The target was a eukaryotic protein containing a tRNA-guanine(15) transglycosylase-like domain.

Target sequence: MALRFEILGRFNRARAANLTLPHHVCQTPLFMPVGTQGTIKGLATNQLEDIGCQIILGNTYHLALRPTSELIDELGGLHKFMNWPRALLTDSGGFQMVSLLHLSDITEKGVTFQSPVDGKPMLLTPEESIQIQNRIGADIIMALDDVVKTTITGPRIEEAMYRTLRWIDRCIAAHKRPKEQNLFGIVQGGLDPVLRDICVRGLVDRNLPGW

Its binding site was a broad, largely hydrophobic surface of strands and loops, with a helix at one edge. The binder was a 94-residue minibinder built mostly of strands.

Starting binder: DFEARAYVFRDDDGNVVVEFELDDGDDTFFVVVSLDPDGDVTLSVSDDDDDSVEFTFPNVDETAVMIVAVDDNVFIIRVNPEDRNIQVFFMDNS

Computed backbone of the complex, before any changes:
């Protein structure tokens, strides 16, 4: 486990800023190694506070399975459920569906996979991903993307990038807590700088008026 | 006035590099993440006036997340060294 952090220079303080979130002001740059995903190897949340953790990752896929996002919501959100007072970040859940289940299909509607409980087809949509993350209540939430490796080549790049932008629009429309939870989008486009520019501009344009 | 660009490449030493360039009309600055073949991750924030900061996280062998805020721009960088994959999530809060 690599937990070392080394500063090799100084940047103008006005440019490198603290990130103010509803539950914590995070000093950045910050590093969140594996093991901050909810509960770290038997560490209680007060122990995580004591070692200075500013933000931890909630695993959307696992939380949706157990104890479910509906139960978390009923209990007042993940901060209350875990007794964690600082910042929380959740992913979209889509990476785990694609990576862990092996038998998944990505279409314009969403990510179709086989349920780990009964083997039946299930669908994770941008709307459901956001609804789950809204119920969990993390300070930072992520839009569902058409998952591809960052260094992908070939025609799949363009498809994934444009679908991801369309899925961000669906996430924004479904997002019921925009003043309390910060929605982030992924920068896609593989190794193609033109597609990368299109994606970045798409993200900037979507942030400006409403965010 | 405000422009943002992202580049992804593999350099001659086998590093996977993601470079994010921001231009606010007056200055250009860069957020760069590099993953080397040994699993070392470098995060660099710099501008074109010789100001820079670099952070090195040696031997990252599991998925890790970095967060950096530069002015009103927030980057969330997810590194998976097993897949040699770097994902950048961006929000412009201007």
């Amino acid at each position: 486990m690599a937990l070392r952090f080394e500063i090799l220079g100084r940047f103008n303080r006005a440019r490198a800023a603290n990130l103010t979130l509803p539950h914590h002001v995070c000093q950045t740059p910050l590093f969140m190694p594996v093991g901050t995903q909810g509960t770290i190897k038997g560490l209680a949340t007060n122990q995580l506070e004591d070692i200075g953790c500013q933000i931890i990752l909630g695993n959307t896929y696992h939380l949706a399975l157990r104890p479910t996002s509906e139960l978390i919501d009923e209990l007042g959100g993940l901060h209350k459920f875990m007794n964690w007072p600082r910042a929380l970040l959740t992913d979209s859940g889509g990476f785990q569906m694609v990576s862990l289940l092996h038998l998944s299909d990505i279409t314009e509607k969403g990510v179709t996979f086989q349920s780990p409980v009964d083997g039946k087809p299930m669908l994770l949509t941008p709307e459901e991903s956001i609804q789950i993350q809204n119920r969990i209540g993390a300070d930072i939430i992520m839009a569902l993307d058409d998952v591809v490796k960052t260094t992908i080549t070939g025609p799949r790049i363009e498809e994934a990038m444009y679908r991801t932008l369309r899925w961000i629009d669906r996430c924004i429309a479904a997002h019921k807590r925009p003043k309390e939870q910060n929605l982030f989008g992924i920068v896609q486009g593989g190794l193609d700088p033109v597609l990368r520019d299109i994606c970045v501009r798409g993200l900037v344009d979507r942030n400006l008026p409403g965010w | 006035d405000f422009e943002a660009r992202a580049y992804v490449f593999r350099d001659d030493d086998g590093n996977v590099v993601v470079e994010f360039e921001l231009d606010d009309g007056d200055d250009t600055f860069f957020v760069v993440v590099s993953l080397d073949p040994d699993g070392d991750v470098t995060l660099s924030v710099s501008d074109d006036d010789d100001d820079s900061v670099e952070f090195t996280f040696p031997n990252v062998d599991e998925t890790a997340v970095m967060i950096v805020a530069v002015d009103d721009n927030v980057f969330i960088i997810r590194v998976n060294p097993e897949d040699r994959n770097i994902q950048v999530f961006f929000m412009d809060n201007s």

Initially, binder strand 6 paired with the target backbone around L30 and M32, while strands 7 and 8 covered target M142 and F184. All structures and binding effects described here were calculated, not measured. Each candidate was made from, and compared with, the best design so far, called the incumbent.

## Candidate 1: I67->T

I67->T was predicted to impair binding severely. In strand 6, I67 had packed against target L30 and I55 and formed a backbone hydrogen bond with L30. The mutant could not be placed reliably on the target. Threonine keeps the branching but is smaller and polar, probably a poor fit among these aliphatic side chains.

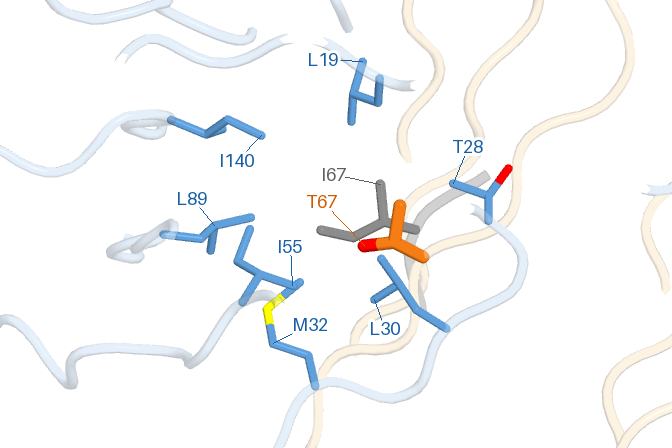
I67->T near target L30 and I55, with the old side chain gray, the new one orange and target residues blue. The close-ups each come from a single predicted structure, whose polar contacts are dashed; only those that persist from model to model count as bonds in the text.

## Candidate 2: F20->Y

A large improvement in binding was predicted for F20->Y, which became the incumbent. This strand 2 ring moved from target V187 to target W211. Binder F2 and A4 also reached W211, and A6 gained a backbone hydrogen bond to target R196, while binder D27 lost its salt bridge to target R15. The gain plausibly came from gathering several residues around the large tryptophan ring; the new hydroxyl had no evident partner.

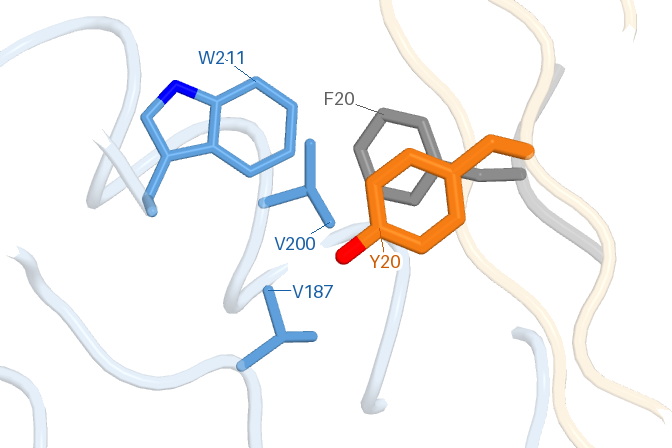
F20->Y with target V187, V200 and W211.

## Candidate 3: F9->Y/V53->S

F9->Y/V53->S was predicted to be very harmful. Position 9, in strand 1, only grazed target L191 with either ring. V53 in strand 5 had lacked a consistent partner, and serine merely brushed target N12. The binder shifted, and its F2 left target V204 and W211. Such faint contacts at the mutated sites did not explain the loss or single out either mutation.

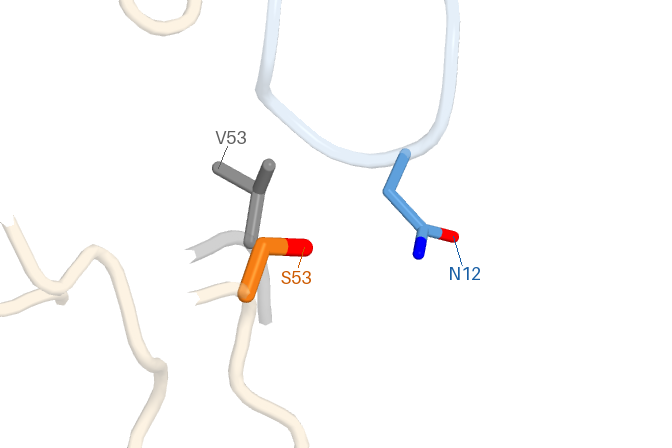
V53->S near target N12, with the old binder superimposed on the new pose.

## Candidate 4: M91->H

Predicted binding fell sharply with M91->H. The strand 8 methionine had lain against target L19, N182 and F184. Histidine instead touched target L3 and hydrogen-bonded to the backbone of P209, and the binder moved. A rigid, polar ring apparently could not fill the space as a flexible, nonpolar chain had.

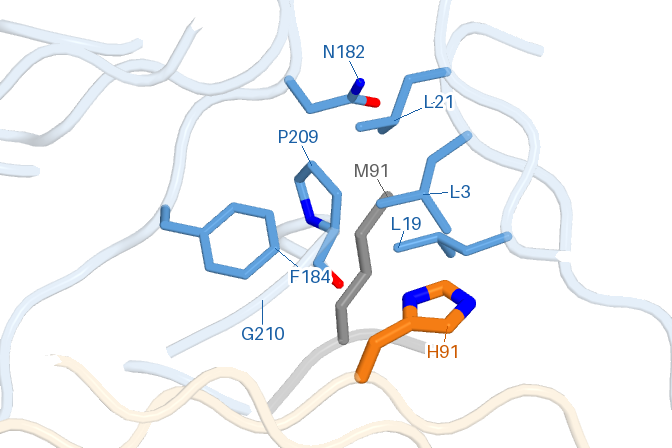
M91->H amid target L3, L19, N182, F184 and P209.

## Candidate 5: F90->M

F90->M was predicted to impair binding greatly. Both residues, in strand 8, packed against target W211 and made a backbone hydrogen bond with it. However, the pose changed, and binder F2 lost target V204 and W211. A flat phenyl ring may have supported the cluster around the tryptophan better than a flexible methionine.

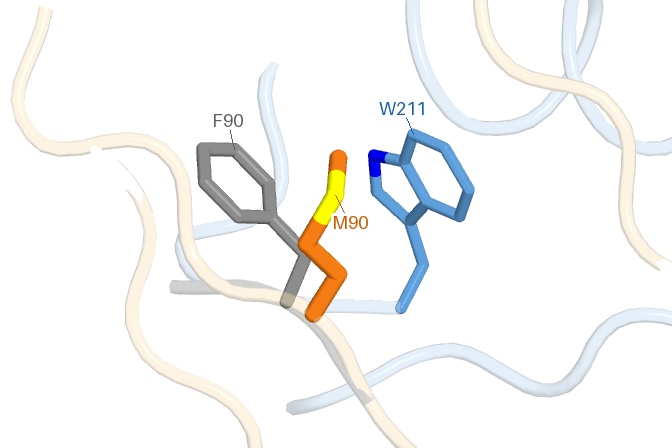
F90->M beside target W211.

## Candidate 6: V45->E/F90->M

The pair V45->E/F90->M was predicted to be strongly harmful. In strand 4, glutamate formed a salt bridge with target R13, where valine had made no lasting contact. M90 stayed on target W211, but the binder again shifted and its F2 disengaged. The added charge pair did not rescue F90->M, though its own effect remained unknown.

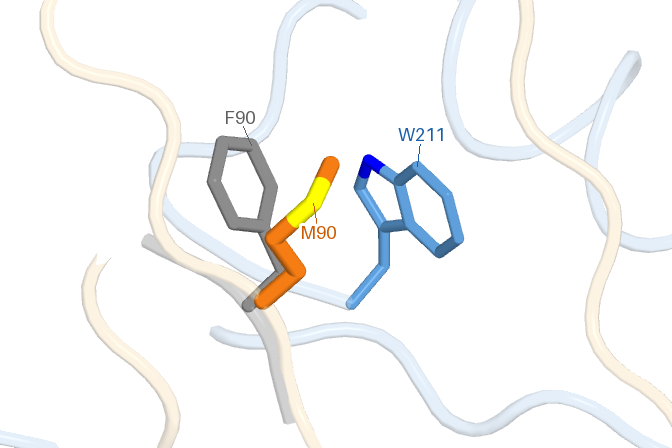
F90->M in the double mutant, with target W211.

## Candidate 7: R78->K

R78->K was predicted to impair binding. The strand 7 arginine had only skimmed target D91, and lysine made similarly faint contact with target D91 and L57. Elsewhere, binder V68 lost target P29. With the charge preserved and so little direct contact, the cause was unclear.

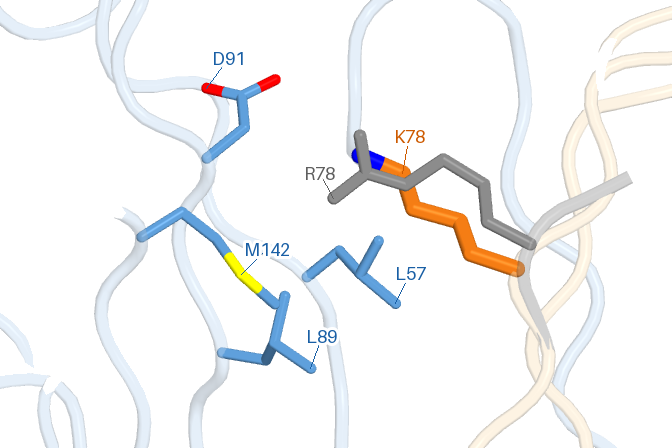
R78->K near target L57 and D91.

## Candidate 8: F89->V

For F89->V, the prediction was a severe loss of binding. F89 in strand 8 had nestled among target M142, F184, I186 and W211, and the valine mutant yielded no trustworthy pose. Valine is hydrophobic and suits strands, but was probably too short to span this pocket.

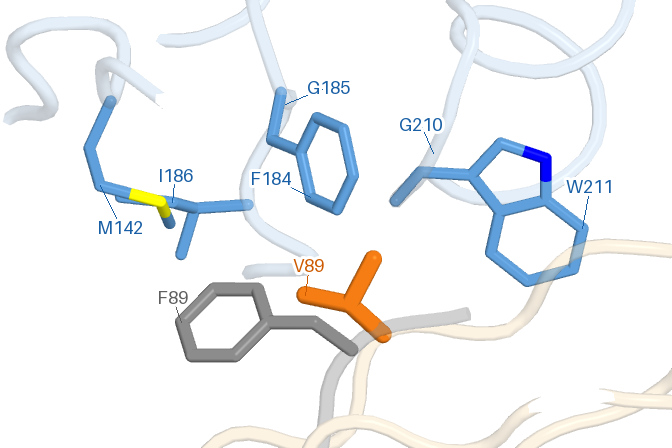
F89->V among target M142, F184, I186 and W211.

## Candidate 9: N93->Y

N93->Y was predicted to do considerable harm. In the binder's terminal loop, N93 had hydrogen-bonded to the backbone of target N18 and T20 and rested on L19. Tyrosine lay against target L3 and F5 instead. That packing seemingly could not replace a small amide suited to an exposed strand edge.

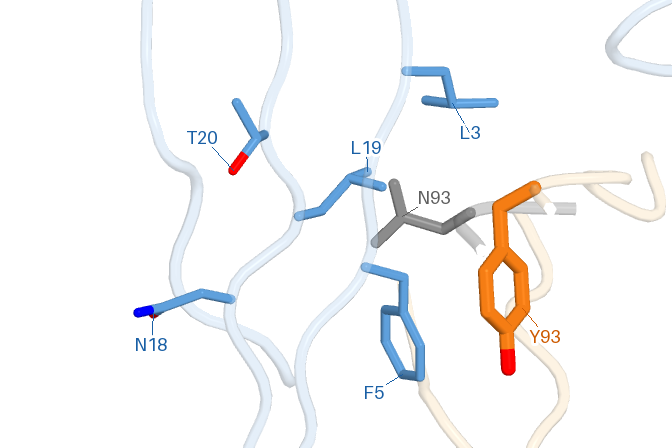
N93->Y with target L3, F5, N18, L19 and T20.

## Candidate 10: I67->S

I67->S was predicted to impair binding drastically. The incumbent's isoleucine had contacted target L19, L30 and I55, and with serine no dependable arrangement emerged. Together with the threonine result, this suggested that the middle of strand 6 needed nonpolar bulk, although lost size and added polarity could not be separated.

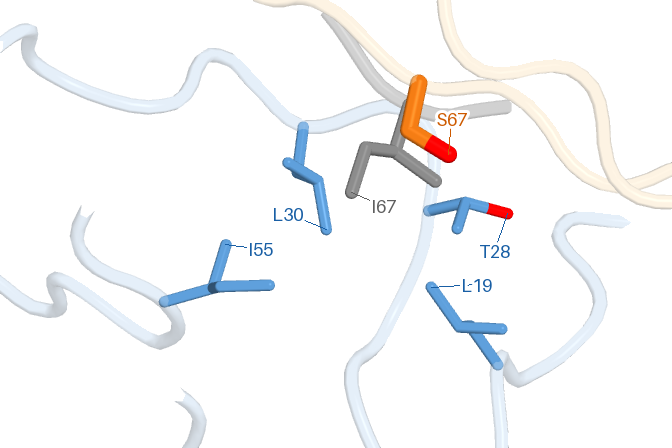
I67->S facing target L19, L30 and I55.

## Candidate 11: F57->Y/I76->V

Together, F57->Y/I76->V were predicted to be harmful. Y57 in strand 5 kept target F31 and added L8, while V76 in strand 7 kept target F184 and added L89 and M142. Yet the binder shifted, pulling its F2 and A4 off target W211. Those distant losses may have outweighed the local gains, and neither mutation could be blamed individually.

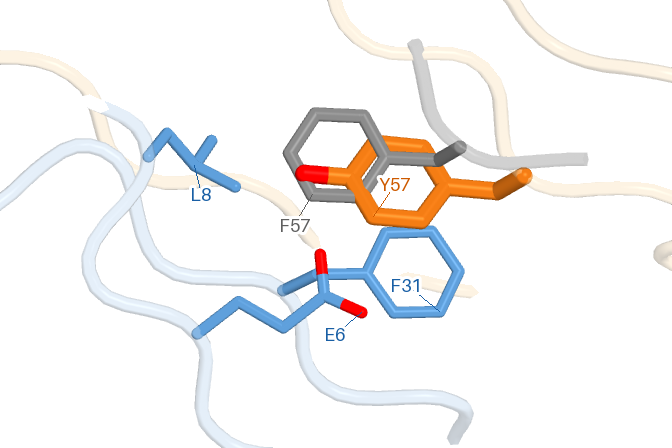
F57->Y with target E6, L8 and F31.

## Candidate 12: D92->T

Binding was predicted to suffer with D92->T. The strand 8 aspartate had hardly reached target P209, whereas threonine packed on it and hydrogen-bonded to the backbone of both L208 and P209. The pose changed, and binder A6 and Y7 lost their hydrogen bonds to target R196 and D197. The tighter local grip possibly drew strand 1 away from the helix.

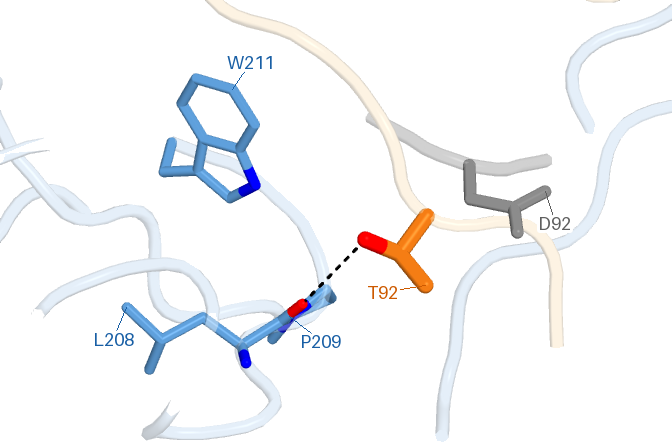
D92->T with target L208, P209 and W211.

## Candidate 13: V8->L/M91->H

V8->L/M91->H was predicted to impair binding heavily. In strand 1, leucine touched target L191 and R196 just as valine had. H91 again abandoned target L19, N182 and F184 for L3 and P209, and the binder moved. The histidine was the likely cause, given its large predicted cost alone.

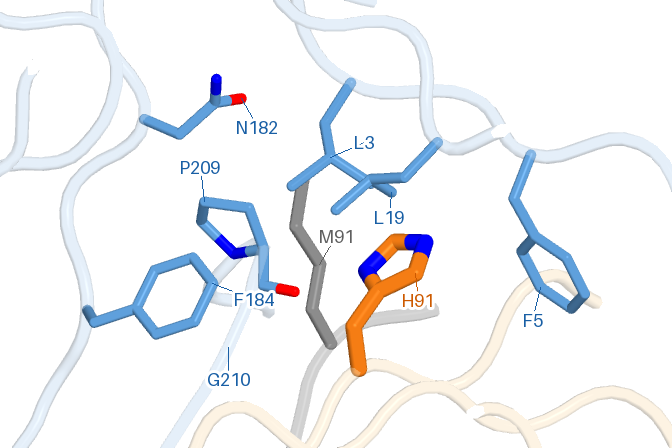
M91->H in this double mutant, near target L3, L19, F184 and P209.

## Candidate 14: N85->D/M91->H

The combination N85->D/M91->H was predicted to be highly harmful. Position 85 in strand 8 traded a glancing contact with target T150 for one with target F95. H91 once more left the target's F184 patch, and the shifted binder lost the hold of its Y7 on target D197. With the histidine present, little could be inferred about N85->D.

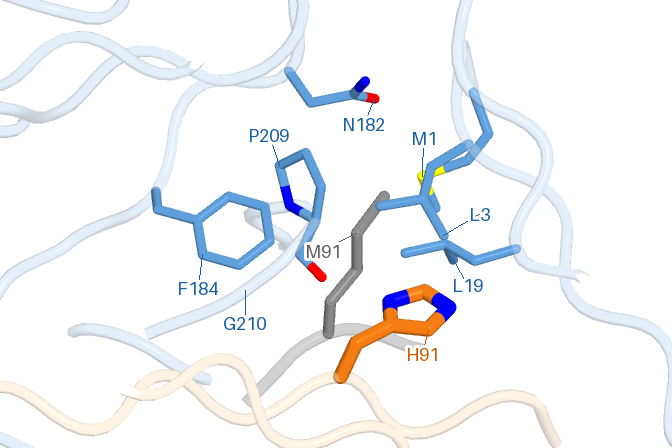
M91->H in this double mutant, with target L3, N182, F184 and P209.

## Candidate 15: Y7->D

Y7->D was predicted to be harmful. The strand 1 tyrosine had packed on target P193 and D197 and hydrogen-bonded to D197. Aspartate exchanged all this for a salt bridge with target R196. Lost ring packing, and perhaps a negative charge close to D197, probably cost more than the ion pair returned.

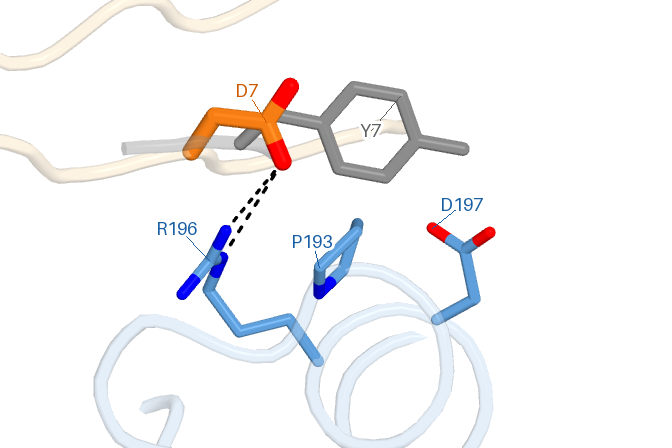
Y7->D beside target P193, R196 and D197.

## Candidate 16: M91->S

A major impairment of binding was predicted for M91->S. Serine kept target F184 and hydrogen-bonded to the P209 backbone, but gave up L19 and N182. Nearby, binder N93 lost its hold on target N18, L19 and T20. As with histidine, a polar bond appeared a poor substitute for methionine's packing.

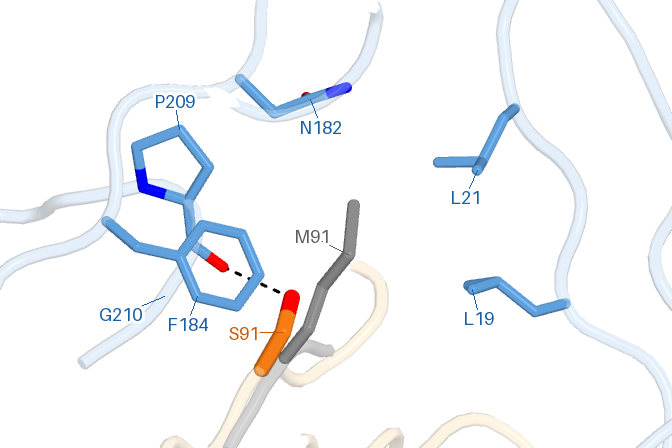
M91->S with target L19, N182, F184 and P209.

## Candidate 17: F9->Y/N85->D

F9->Y/N85->D was predicted to improve binding and became the incumbent. Y9 still only grazed target L191, and D85 had no persistent partner. Binder F2 even lost target W211, and binder V8 lost target R196, so the contacts did not account for the gain. Neither mutation was tested alone, and each had earlier appeared with a different partner in a much poorer candidate.

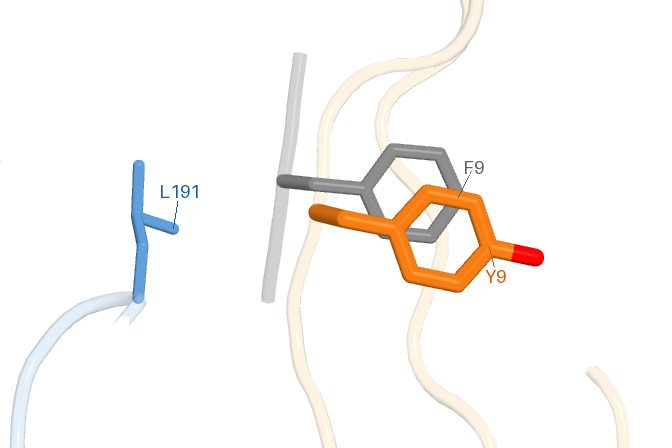
F9->Y next to target L191.

## Candidate 18: F57->I

F57->I was predicted to impair binding. The strand 5 phenylalanine had covered target P29 and F31. Isoleucine kept F31 but exchanged P29 for target F5, and binder V60 lost F31. The smaller, branched side chain probably matched the proline and aromatic ring less well, despite new salt bridges from binder D47 and D51 to target R15.

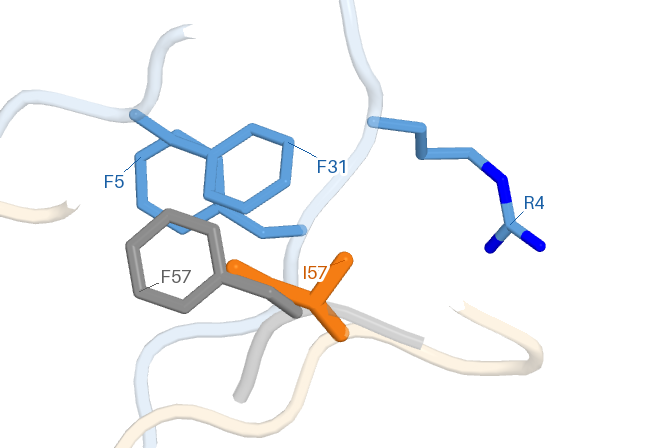
F57->I near target R4, F5 and F31, with the old binder overlaid on the new pose.

## What the predictions favored

The best design was candidate 17, carrying F9->Y/F20->Y/N85->D. It had a confidently modelled interface and was predicted to bind far better than the starting binder.

Final binder: DFEARAYVYRDDDGNVVVEYELDDGDDTFFVVVSLDPDGDVTLSVSDDDDDSVEFTFPNVDETAVMIVAVDDNVFIIRVNPEDRDIQVFFMDNS

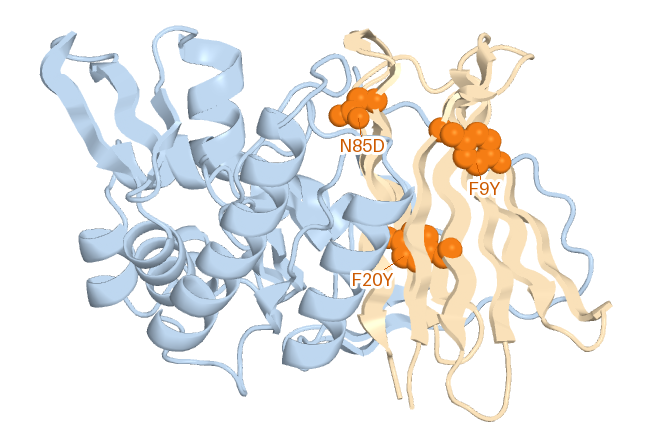
The final complex, with the target pale blue, the binder pale orange and the side chains changed from the start as orange spheres.

The predictions favored a binder that paired strand 6 with the target backbone and covered the neighboring hydrophobic patches. They favored a bulky aliphatic residue at binder position 67 against target L19, L30 and I55, a large ring at 89 in the M142/F184/I186 pocket, and methionine at 91 against N182 and F184. Target W211 was best served by binder Y20 and F90, and target P29 and F31 by binder F57.

At the edges, the predictions preferred binder Y7 for packing and hydrogen bonding at target D197, and binder N93 for the backbone near N18. Y9 and D85 were supported only as a pair, while R78 and D92 fared better than their replacements despite little direct contact. The changes to avoid were shrinking the hydrophobic anchors, making them polar, and accepting a new salt bridge or hydrogen bond at the expense of established packing.